# Fitting a minibinder to an HTH Crp-type domain protein

How does a small helical protein hold on to a surface that is greasy in one place and charged in the next? That was the problem posed by our target, an HTH Crp-type domain-containing protein from Alphaproteobacteria. Its site mixed nonpolar side chains with acids, bases and exposed backbone, and polar groups that give up water generally need a new partner.

The target sequence was: MADPTNGLSLWLDRLVLRSPLGVEEREAVLGLPGKVESIRANRDFVRLGEKVDRSCLILSGMAGRFGQARSGERLTTAIHISGDMADLHSAVLPTAASALQSMGETVIYRIPHRAIMEASGRYPALAQAFWRDCTVDAAILSQWSLTNARQTAIGRIAHLLAELSVRFGVGRGRDDMEFEFPLTQIQFGDATNLTAVHVNRMLRHLREAGVVAIKDRRVRVLDWKRLCAAADFDPTYLHLHQAD

The 73-residue starting binder was: MSFVEEVRKLFKKNGISSESAEILAEQIEEVAERIKKNPTPPNIVALIVLKVELGVIVSQVMKKKKKKKKKKK

Co-folded model of the target and the binder:
């Protein structure tokens, strides 16, 4: 079973890139209580309309956020990776407006809202870090809407891969970066508003150009610069700035 | 007319429904009332996040409506 300390540490790494946190605040994050749960692939772990009393940190694997856009139709509004708090905002608004579903085998850490609110109430700097984390989730969704409206098919696919690379790399994309990518071509298409066939064709193009390699449900970035160029990628919206 | 009723009216006028959009609209109204009583940073951030998510859902619903019209031509 995945160690919650590693996932909390990954989340903290992202928080500190955006927000100044001292030792006491960092220790408060690492000490957050919770319950570890293993989720089989393609299972909802928060249902649309469910009232929840815990927020879910992704310890390993990958989850999608799905809103209902029409009767019987789902819209993918986020992909959550290890170290993401998939629904931190539920601490303030506990009725789920979107479902959270595992996309591959996923391990989550369900953190009580009471603990989140207590930590943020005790440490004002931590409250601001949590608010900024939620704002970045919204910025990512806004960027996906822009990318899907304005980019070519290959640009949309490259953009999602580049974004995930920076998110997995905690602010840094680079050559030879590799990350778990359990999404099916259908799931990838849903995130980019493309058919599975079109996704497959564009991924083949990127592979043949030597930009990425995809094998055994993992993506390896072979040429970060060319991936960024294909995506017209600007990571500013992620607010994962590094000092040097 | 409440914001929830405006959203429902817009969707009904276009012959569509979205449970997510209705929940988001209700949450926006709830948070707006909290802000009127006591504006706190968590509630202000919550409002921003909710509005972005609702805006994306509405945009996608309206885009699919346009695609349907074009296909009929």
């Amino acid at each position: 079973m995945a160690d919650p300390t590693n996932g909390l540490s990954l989340w903290l790494d992202r928080l500190v890139l955006r927000s100044p946190l001292g030792v006491e605040e960092r220790e408060a994050v690492l000490g957050l209580p919770g319950k570890v749960e293993s989720i089989r692939a393609n299972r909802d772990f928060v249902r649309l309309g469910e009232k929840v009393d815990r927020s879910c940190l992704i310890l390993s694997g990958m989850a999608g956020r799905f809103g209902q856009a029409r009767s019987g139709e789902r819209l993918t509004t986020a992909i959550h990776i290890s170290g993401d708090m998939a629904d931190l905002h539920s601490a303030v608004l506990p009725t789920a407006a979107s479902a959270l579903q595992s996309m591959g085998e996923t391990v989550i850490y369900r953190i009580p809202h009471r603990a989140i609110m207590e930590a943020s109430g005790r440490y004002p700097a931590l409250a601001q870090a949590f608010w900024r984390d939620c704002t970045v989730d919204a910025a990512i969704l806004s960027q996906w809407s822009l990318t899907n409206a304005r980019q070519t098919a290959i640009g949309r696919i490259a953009h999602l891969l580049a974004e995930l690379s920076v998110r997995f790399g905690v602010g840094r994309g680079r050559d030879d970066m590799e990350f778990e990518f359990p999404l099916t071509q259908i799931q990838f298409g849903d995130a980019t508003n493309l058919t599975a066939v079109h996704v497959n064709r564009m991924l083949r193009h990127l592979r043949e150009a030597g930009v990425v390699a995809i094998k055994d449900r993992r993506v390896r970035v072979l040429d970060w610069k060319r991936l960024c160029a294909a995506a017209d990628f600007d990571p500013t919206y992620l607010h994962l700035h590094q000092a040097d | 007319m409440s914001f929830v009723e405006e959203v429902r009216k817009l969707f009904k006028k276009n012959g569509i429904s979205s449970e997510s959009a209705e929940i988001l609209a209700e949450q926006i109204e709830e948070v707006a009332e909290r802000i009127k009583k006591n504006p706190t940073p968590p509630n202000i951030v919550a409002l921003i996040v909710l509005k972005v998510e609702l805006g994306v859902i509405v945009s996608q619903v309206m885009k699919k409506k346009k695609k349907k019209k074009k296909k009929k031509k």

All the structures and effects here came from prediction rather than measurement, and real binding may differ. At each step, a script mutated the best design so far, which I will call the parent.

## Step 1: V52I/V61Q

In this binder, V52I/V61Q reduced predicted binding. The binder's Val52 had rested against target Ala138 and Leu141, while its Val61 only grazed target Ala69. The variant could not be placed reliably on the target, so there were no new contacts to explain the loss. The starting design remained the parent.

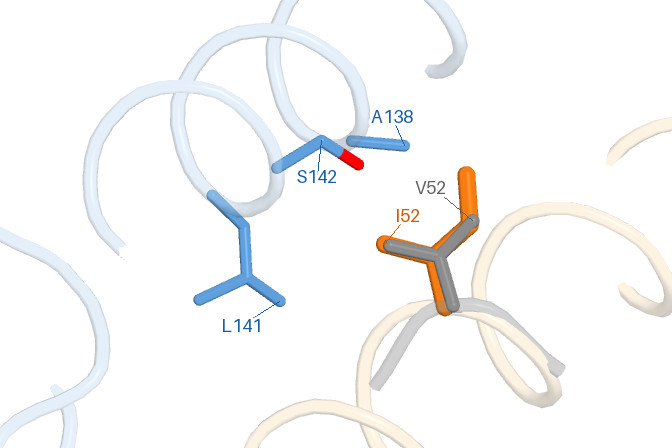
V52I beside target Ala138, Leu141 and Ser142, with the old side chain in gray, the new one in orange and target residues in blue. Throughout, dashed lines are the polar contacts of just the one model drawn; some don't hold up in repeat predictions, and the text doesn't count them.

## Step 2: V49Y/Q60K

For the modelled complex, V49Y/Q60K was a strongly affinity-enhancing change. Both positions lay on the binder's third helix. Val49 had touched target Cys134 and Ala138; tyrosine spread across His89, Asp137, Ala138 and Leu141 and hydrogen-bonded to Arg65. A ring tipped with a hydroxyl plausibly suited this partly polar patch.

Binder Gln60 had simply leaned on target Leu75. Lysine lay along Leu75, Thr76 and Thr77, hydrogen-bonding to Asn193 and the backbones of Thr76 and Asp190. Either mutation could have driven the gain, and both entered the new parent.

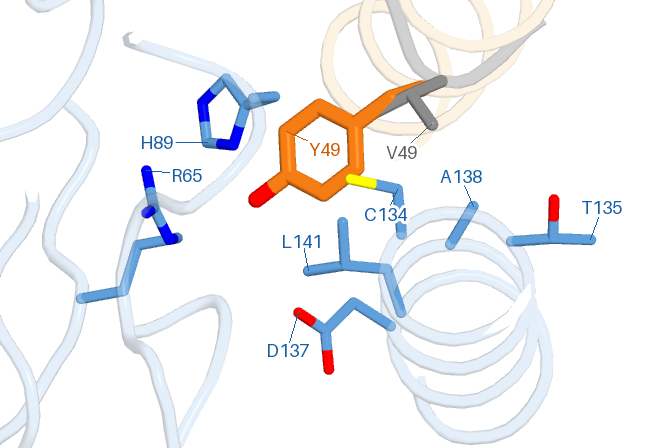
V49Y among target Arg65, His89, Cys134, Asp137, Ala138 and Leu141.

## Step 3: I23T/L24I/I57L

The predicted grip of the I23T/L24I/I57L variant loosened sharply. On the binder's second helix, Thr23 kept target Ala97 but lost isoleucine's contact with Leu48, while position 24 still touched Ala97. On the third helix, position 57 traded target Gly67 for Leu75 and kept Thr77. Thinner nonpolar cover at position 23 may have contributed, and we kept the parent.

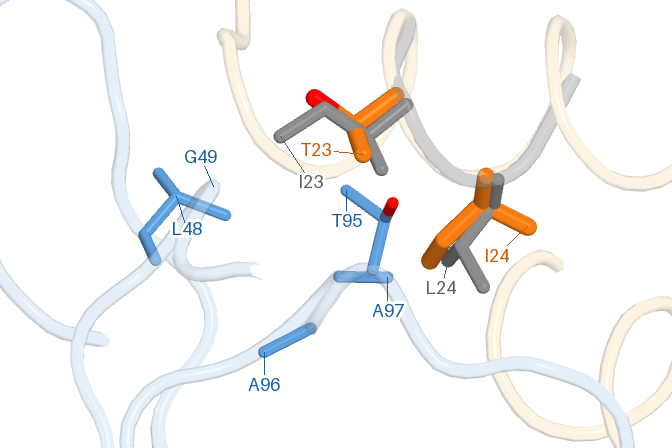
I23T and L24I near target Leu48 and Ala97.

## Step 4: I16V/E19Q/K64R

In this binder, I16V/E19Q/K64R boosted predicted binding. Binder position 16 had no lasting target contact with either side chain. Gln19 stayed against target Leu48 and extended the backbone pairing from Gln68 to Ala69. Binder Arg64 preserved lysine's salt bridge to target Glu73 and its contact with Leu75, adding a hydrogen bond to the Arg74 backbone, as guanidinium's extra donors allow. The credit could not be divided, and all three were carried forward.

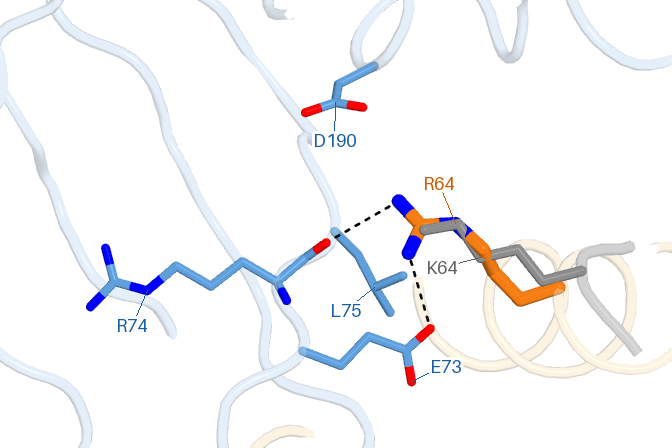
K64R with target Glu73, Arg74, Leu75 and Asp190.

## Step 5: Q19I/V31W

For the computed complex, Q19I/V31W was a strongly affinity-reducing change. Binder Ile19 gained contact with target Arg70 but lost the backbone pairing with Ala69. Binder Trp31 reached target Val92 as well as Leu93, which valine had already touched. Meanwhile, the binder's Gln27 came off Leu93 and its Arg34 lost a hydrogen bond to the Val92 backbone, suggesting that the bulky ring displaced its neighbours. The parent stayed.

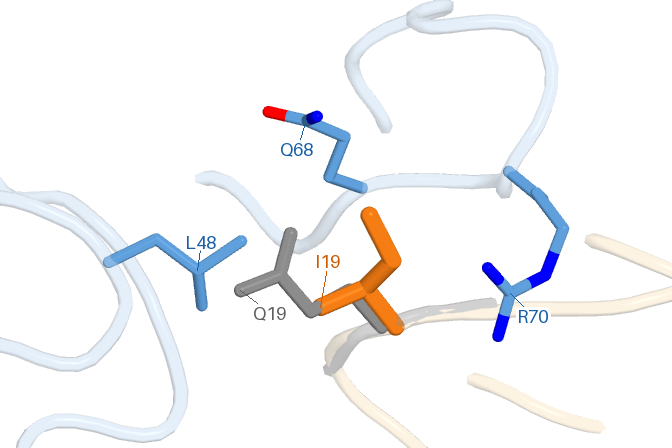
Q19I near target Leu48, Gln68 and Arg70.

## Step 6: R34G/V45I

The modelled grip of the R34G/V45I variant loosened greatly. Glycine removed binder Arg34's hydrogen bond to the target Val92 backbone and may have destabilized the second helix. Binder Ile45, although larger than valine, held only target Trp131 and let go of Cys134. Neither mutation was kept.

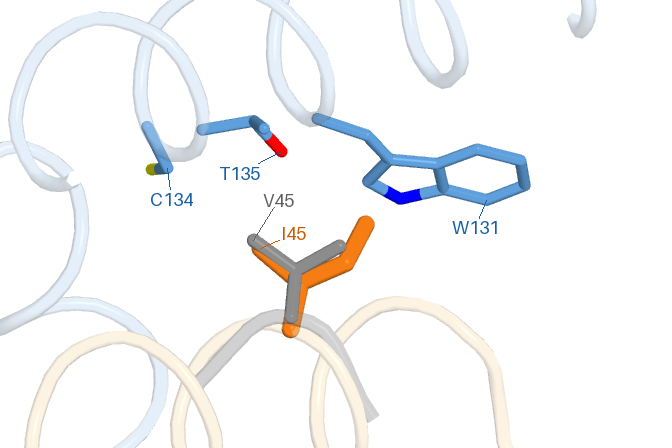
V45I beside target Trp131, Cys134 and Thr135.

## Step 7: E30A/K60N

In this binder, E30A/K60N weakened predicted binding. Binder Glu30 had only brushed target Leu93, so alanine gave up little directly. Binder Asn60 retained target Leu75 but lost lysine's contacts with Thr76, Thr77 and Asn193, probably because it was too short. The binder's backbone pairing with target Gln68 and Arg70 also slipped, and the parent was unchanged.

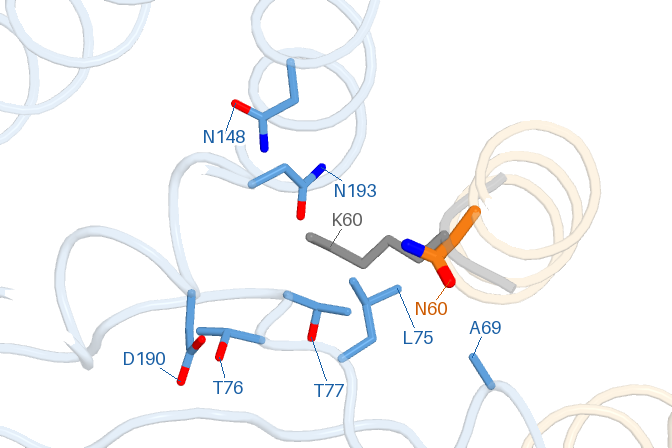
K60N with target Leu75, Thr76, Thr77, Asp190 and Asn193.

## Step 8: I23T/A46G/Y49M

For the binder on its target, I23T/A46G/Y49M was predicted to lower affinity substantially. Binder Thr23 again lost target Leu48, and Gly46 gave up alanine's contact with target Val92. Binder Met49 still covered target His89, Ala138 and Leu141, but lacked tyrosine's contact with Asp137 and its hydrogen bond to Arg65. Each mutation removed something, so none could take the blame alone, and all were dropped.

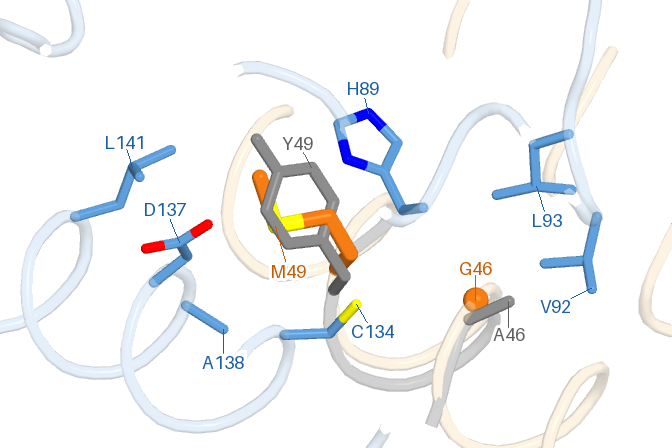
Y49M and A46G near target His89, Val92, Leu93, Asp137, Ala138 and Leu141.

## Step 9: S18A/V31W

The expected grip of the S18A/V31W variant loosened markedly. In a binder loop, Ser18 had hydrogen-bonded to the target Gln68 backbone and rested on Ala69; alanine, with no hydroxyl, hardly engaged that strand. Binder Trp31 again reached target Val92, while binder Gln27 and Arg34 lost the same contacts as in step 5. That repetition strengthened the suspicion of crowding, and we stayed with the parent.

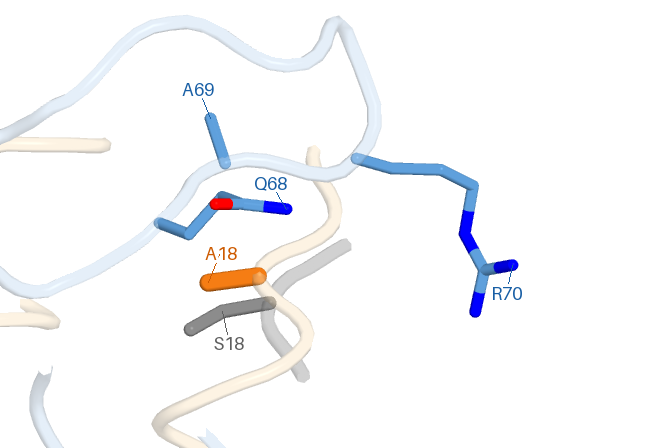
S18A alongside target Gln68, Ala69 and Arg70.

## Step 10: I23L/R64Q

In this binder, I23L/R64Q lowered computed binding. Binder Leu23 touched target Leu48 and Ala97, just as isoleucine had. Neutral binder Gln64 kept target Leu75 but forfeited the Glu73 salt bridge and the hydrogen bond to the Arg74 backbone. The missing charge seemed the likelier cause, and the pair was set aside.

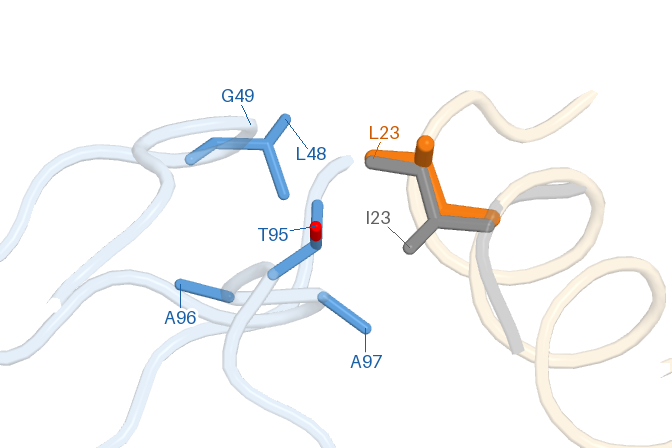
I23L near target Leu48 and Ala97.

## Step 11: R34L/P41L

For the predicted complex, R34L/P41L was an affinity-enhancing change. Early in the binder's third helix, Pro41 had no persistent target contact in the parent, whereas leucine reached Gln128 and Trp131, plausibly burying more nonpolar surface. Binder Pro42 also gained target Met117, and binder Tyr49 gained Cys134.

Binder Leu34 lost arginine's hydrogen bond to target Val92 and found no replacement. That bond was therefore dispensable here, making its loss a less convincing explanation for steps 5, 6 and 9. This variant became the parent.

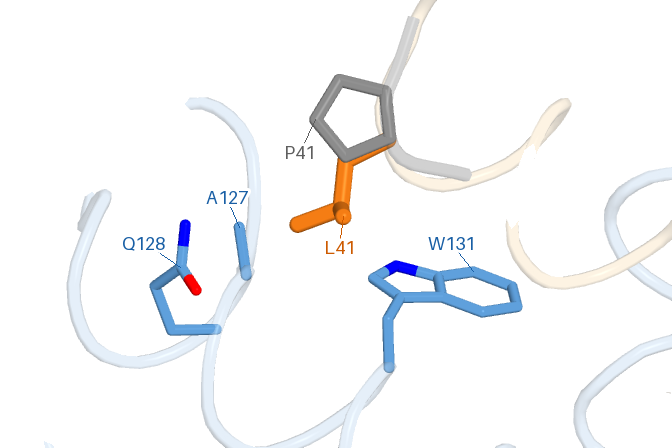
P41L beside target Ala127, Gln128 and Trp131.

## Step 12: E53D/K68R

The computed grip of the E53D/K68R variant loosened drastically. Binder Glu53 had formed a salt bridge with target Arg65 and a hydrogen bond with Ser98, while binder Lys68 paired with target Glu73, close to the like-charged Arg70. Both mutations conserved charge, yet no reliable bound arrangement emerged. Aspartate may have been too short, though there were no contacts to confirm it. We kept the parent.

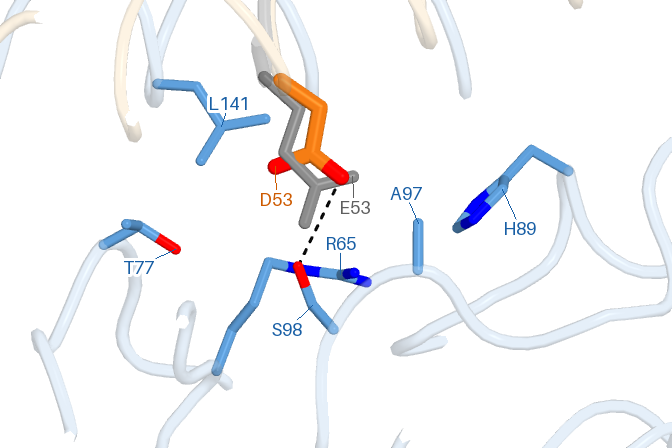
E53D with target Arg65, His89 and Ser98.

## Step 13: S20Q/K63V/K68R

In this binder, S20Q/K63V/K68R diminished predicted binding. Binder Gln20 kept serine's contacts with target Gly67, Gln68 and Ala97 and added Leu48 and Ser98, but neighbouring binder Ser18 and Gln19 lost contacts with the target strand. Binder Val63 escaped lysine's proximity to target Arg156 at the cost of touching Asn193, and binder Arg68 lost the bridge to target Glu73. The gains apparently did not cover the losses, and the parent stood.

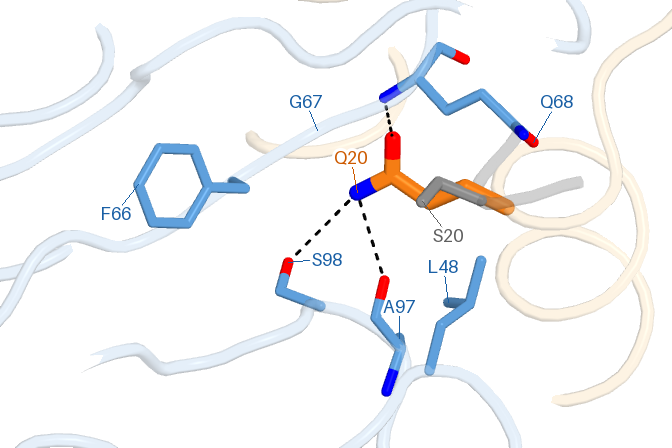
S20Q among target Leu48, Gly67, Gln68, Ala97 and Ser98.

## Step 14: S20Q/V56L

For the modelled complex, S20Q/V56L was an affinity-reducing change. This time binder Gln20 hydrogen-bonded to target Ser98 and the Gly67 backbone but lost serine's bonds to Gln68 and Ala97. Binder Ser18 and Gln19 again lost contacts. Binder Leu56 kept valine's partners, target Thr77 and Leu141, and added Trp144 and Ser145. Neither mutation went forward.

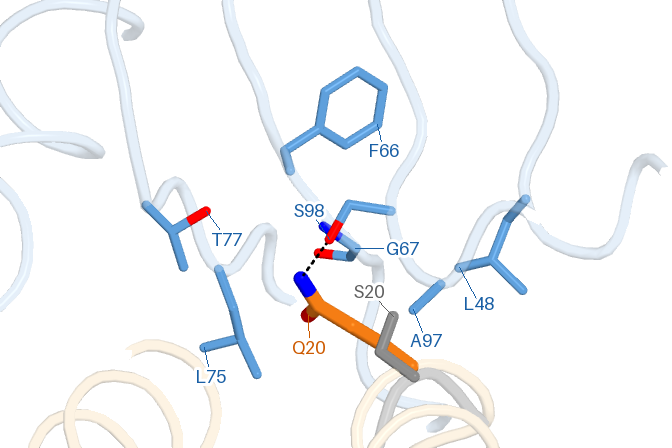
S20Q near target Gly67, Ala97 and Ser98.

## Step 15: V56L/K68R

The predicted grip of the V56L/K68R variant neither tightened nor loosened appreciably. Binder Leu56 added target Ser145 to valine's contacts, while binder Arg68 gave up the salt bridge and only skimmed target Glu73. The parent was retained. Unless these effects cancelled, both mutations were tolerated, which pointed toward E53D in step 12 and S20Q in step 14 as the costly ones.

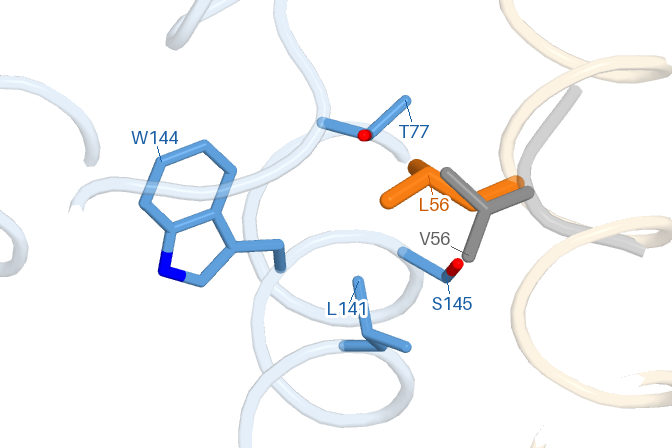
V56L beside target Thr77, Leu141, Trp144 and Ser145.

## The resulting design

The best design came from step 11 and carried I16V/E19Q/R34L/P41L/V49Y/Q60K/K64R. Its interface was modelled with confidence, and it was predicted to bind far better than the start.

Its sequence was: MSFVEEVRKLFKKNGVSSQSAEILAEQIEEVAELIKKNPTLPNIVALIYLKVELGVIVSKVMKRKKKKKKKKK

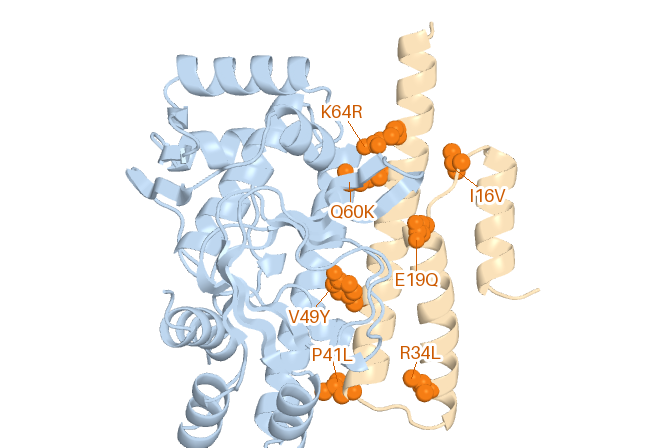
The whole final complex, with the target in pale blue, the binder in pale orange and side chains that differ from the start as orange spheres.

## What this target asked of a binder

Although mutations always came in groups, the predictions favored a consistent picture. The binder's third helix did best with nonpolar Leu41 and Val45 against target Trp131, a hydroxyl-bearing ring at position 49, and a full-length glutamate at 53, these last two both reaching target Arg65. Long, positive side chains suited positions 60 and 64, with lysine reaching target Asn193 and arginine pairing with Glu73 or, in the final model, Asp190.

Elsewhere, the predictions favored small serines at binder positions 18 and 20, flanking Gln19 against the target Gln68 strand, and a nonpolar isoleucine at 23 spanning target Leu48 and Ala97. They argued against bulk at binder positions 20 and 31, glycine within the helices, and shortening the side chains that reached polar partners. Extra contacts offered little when the neighbours lost theirs.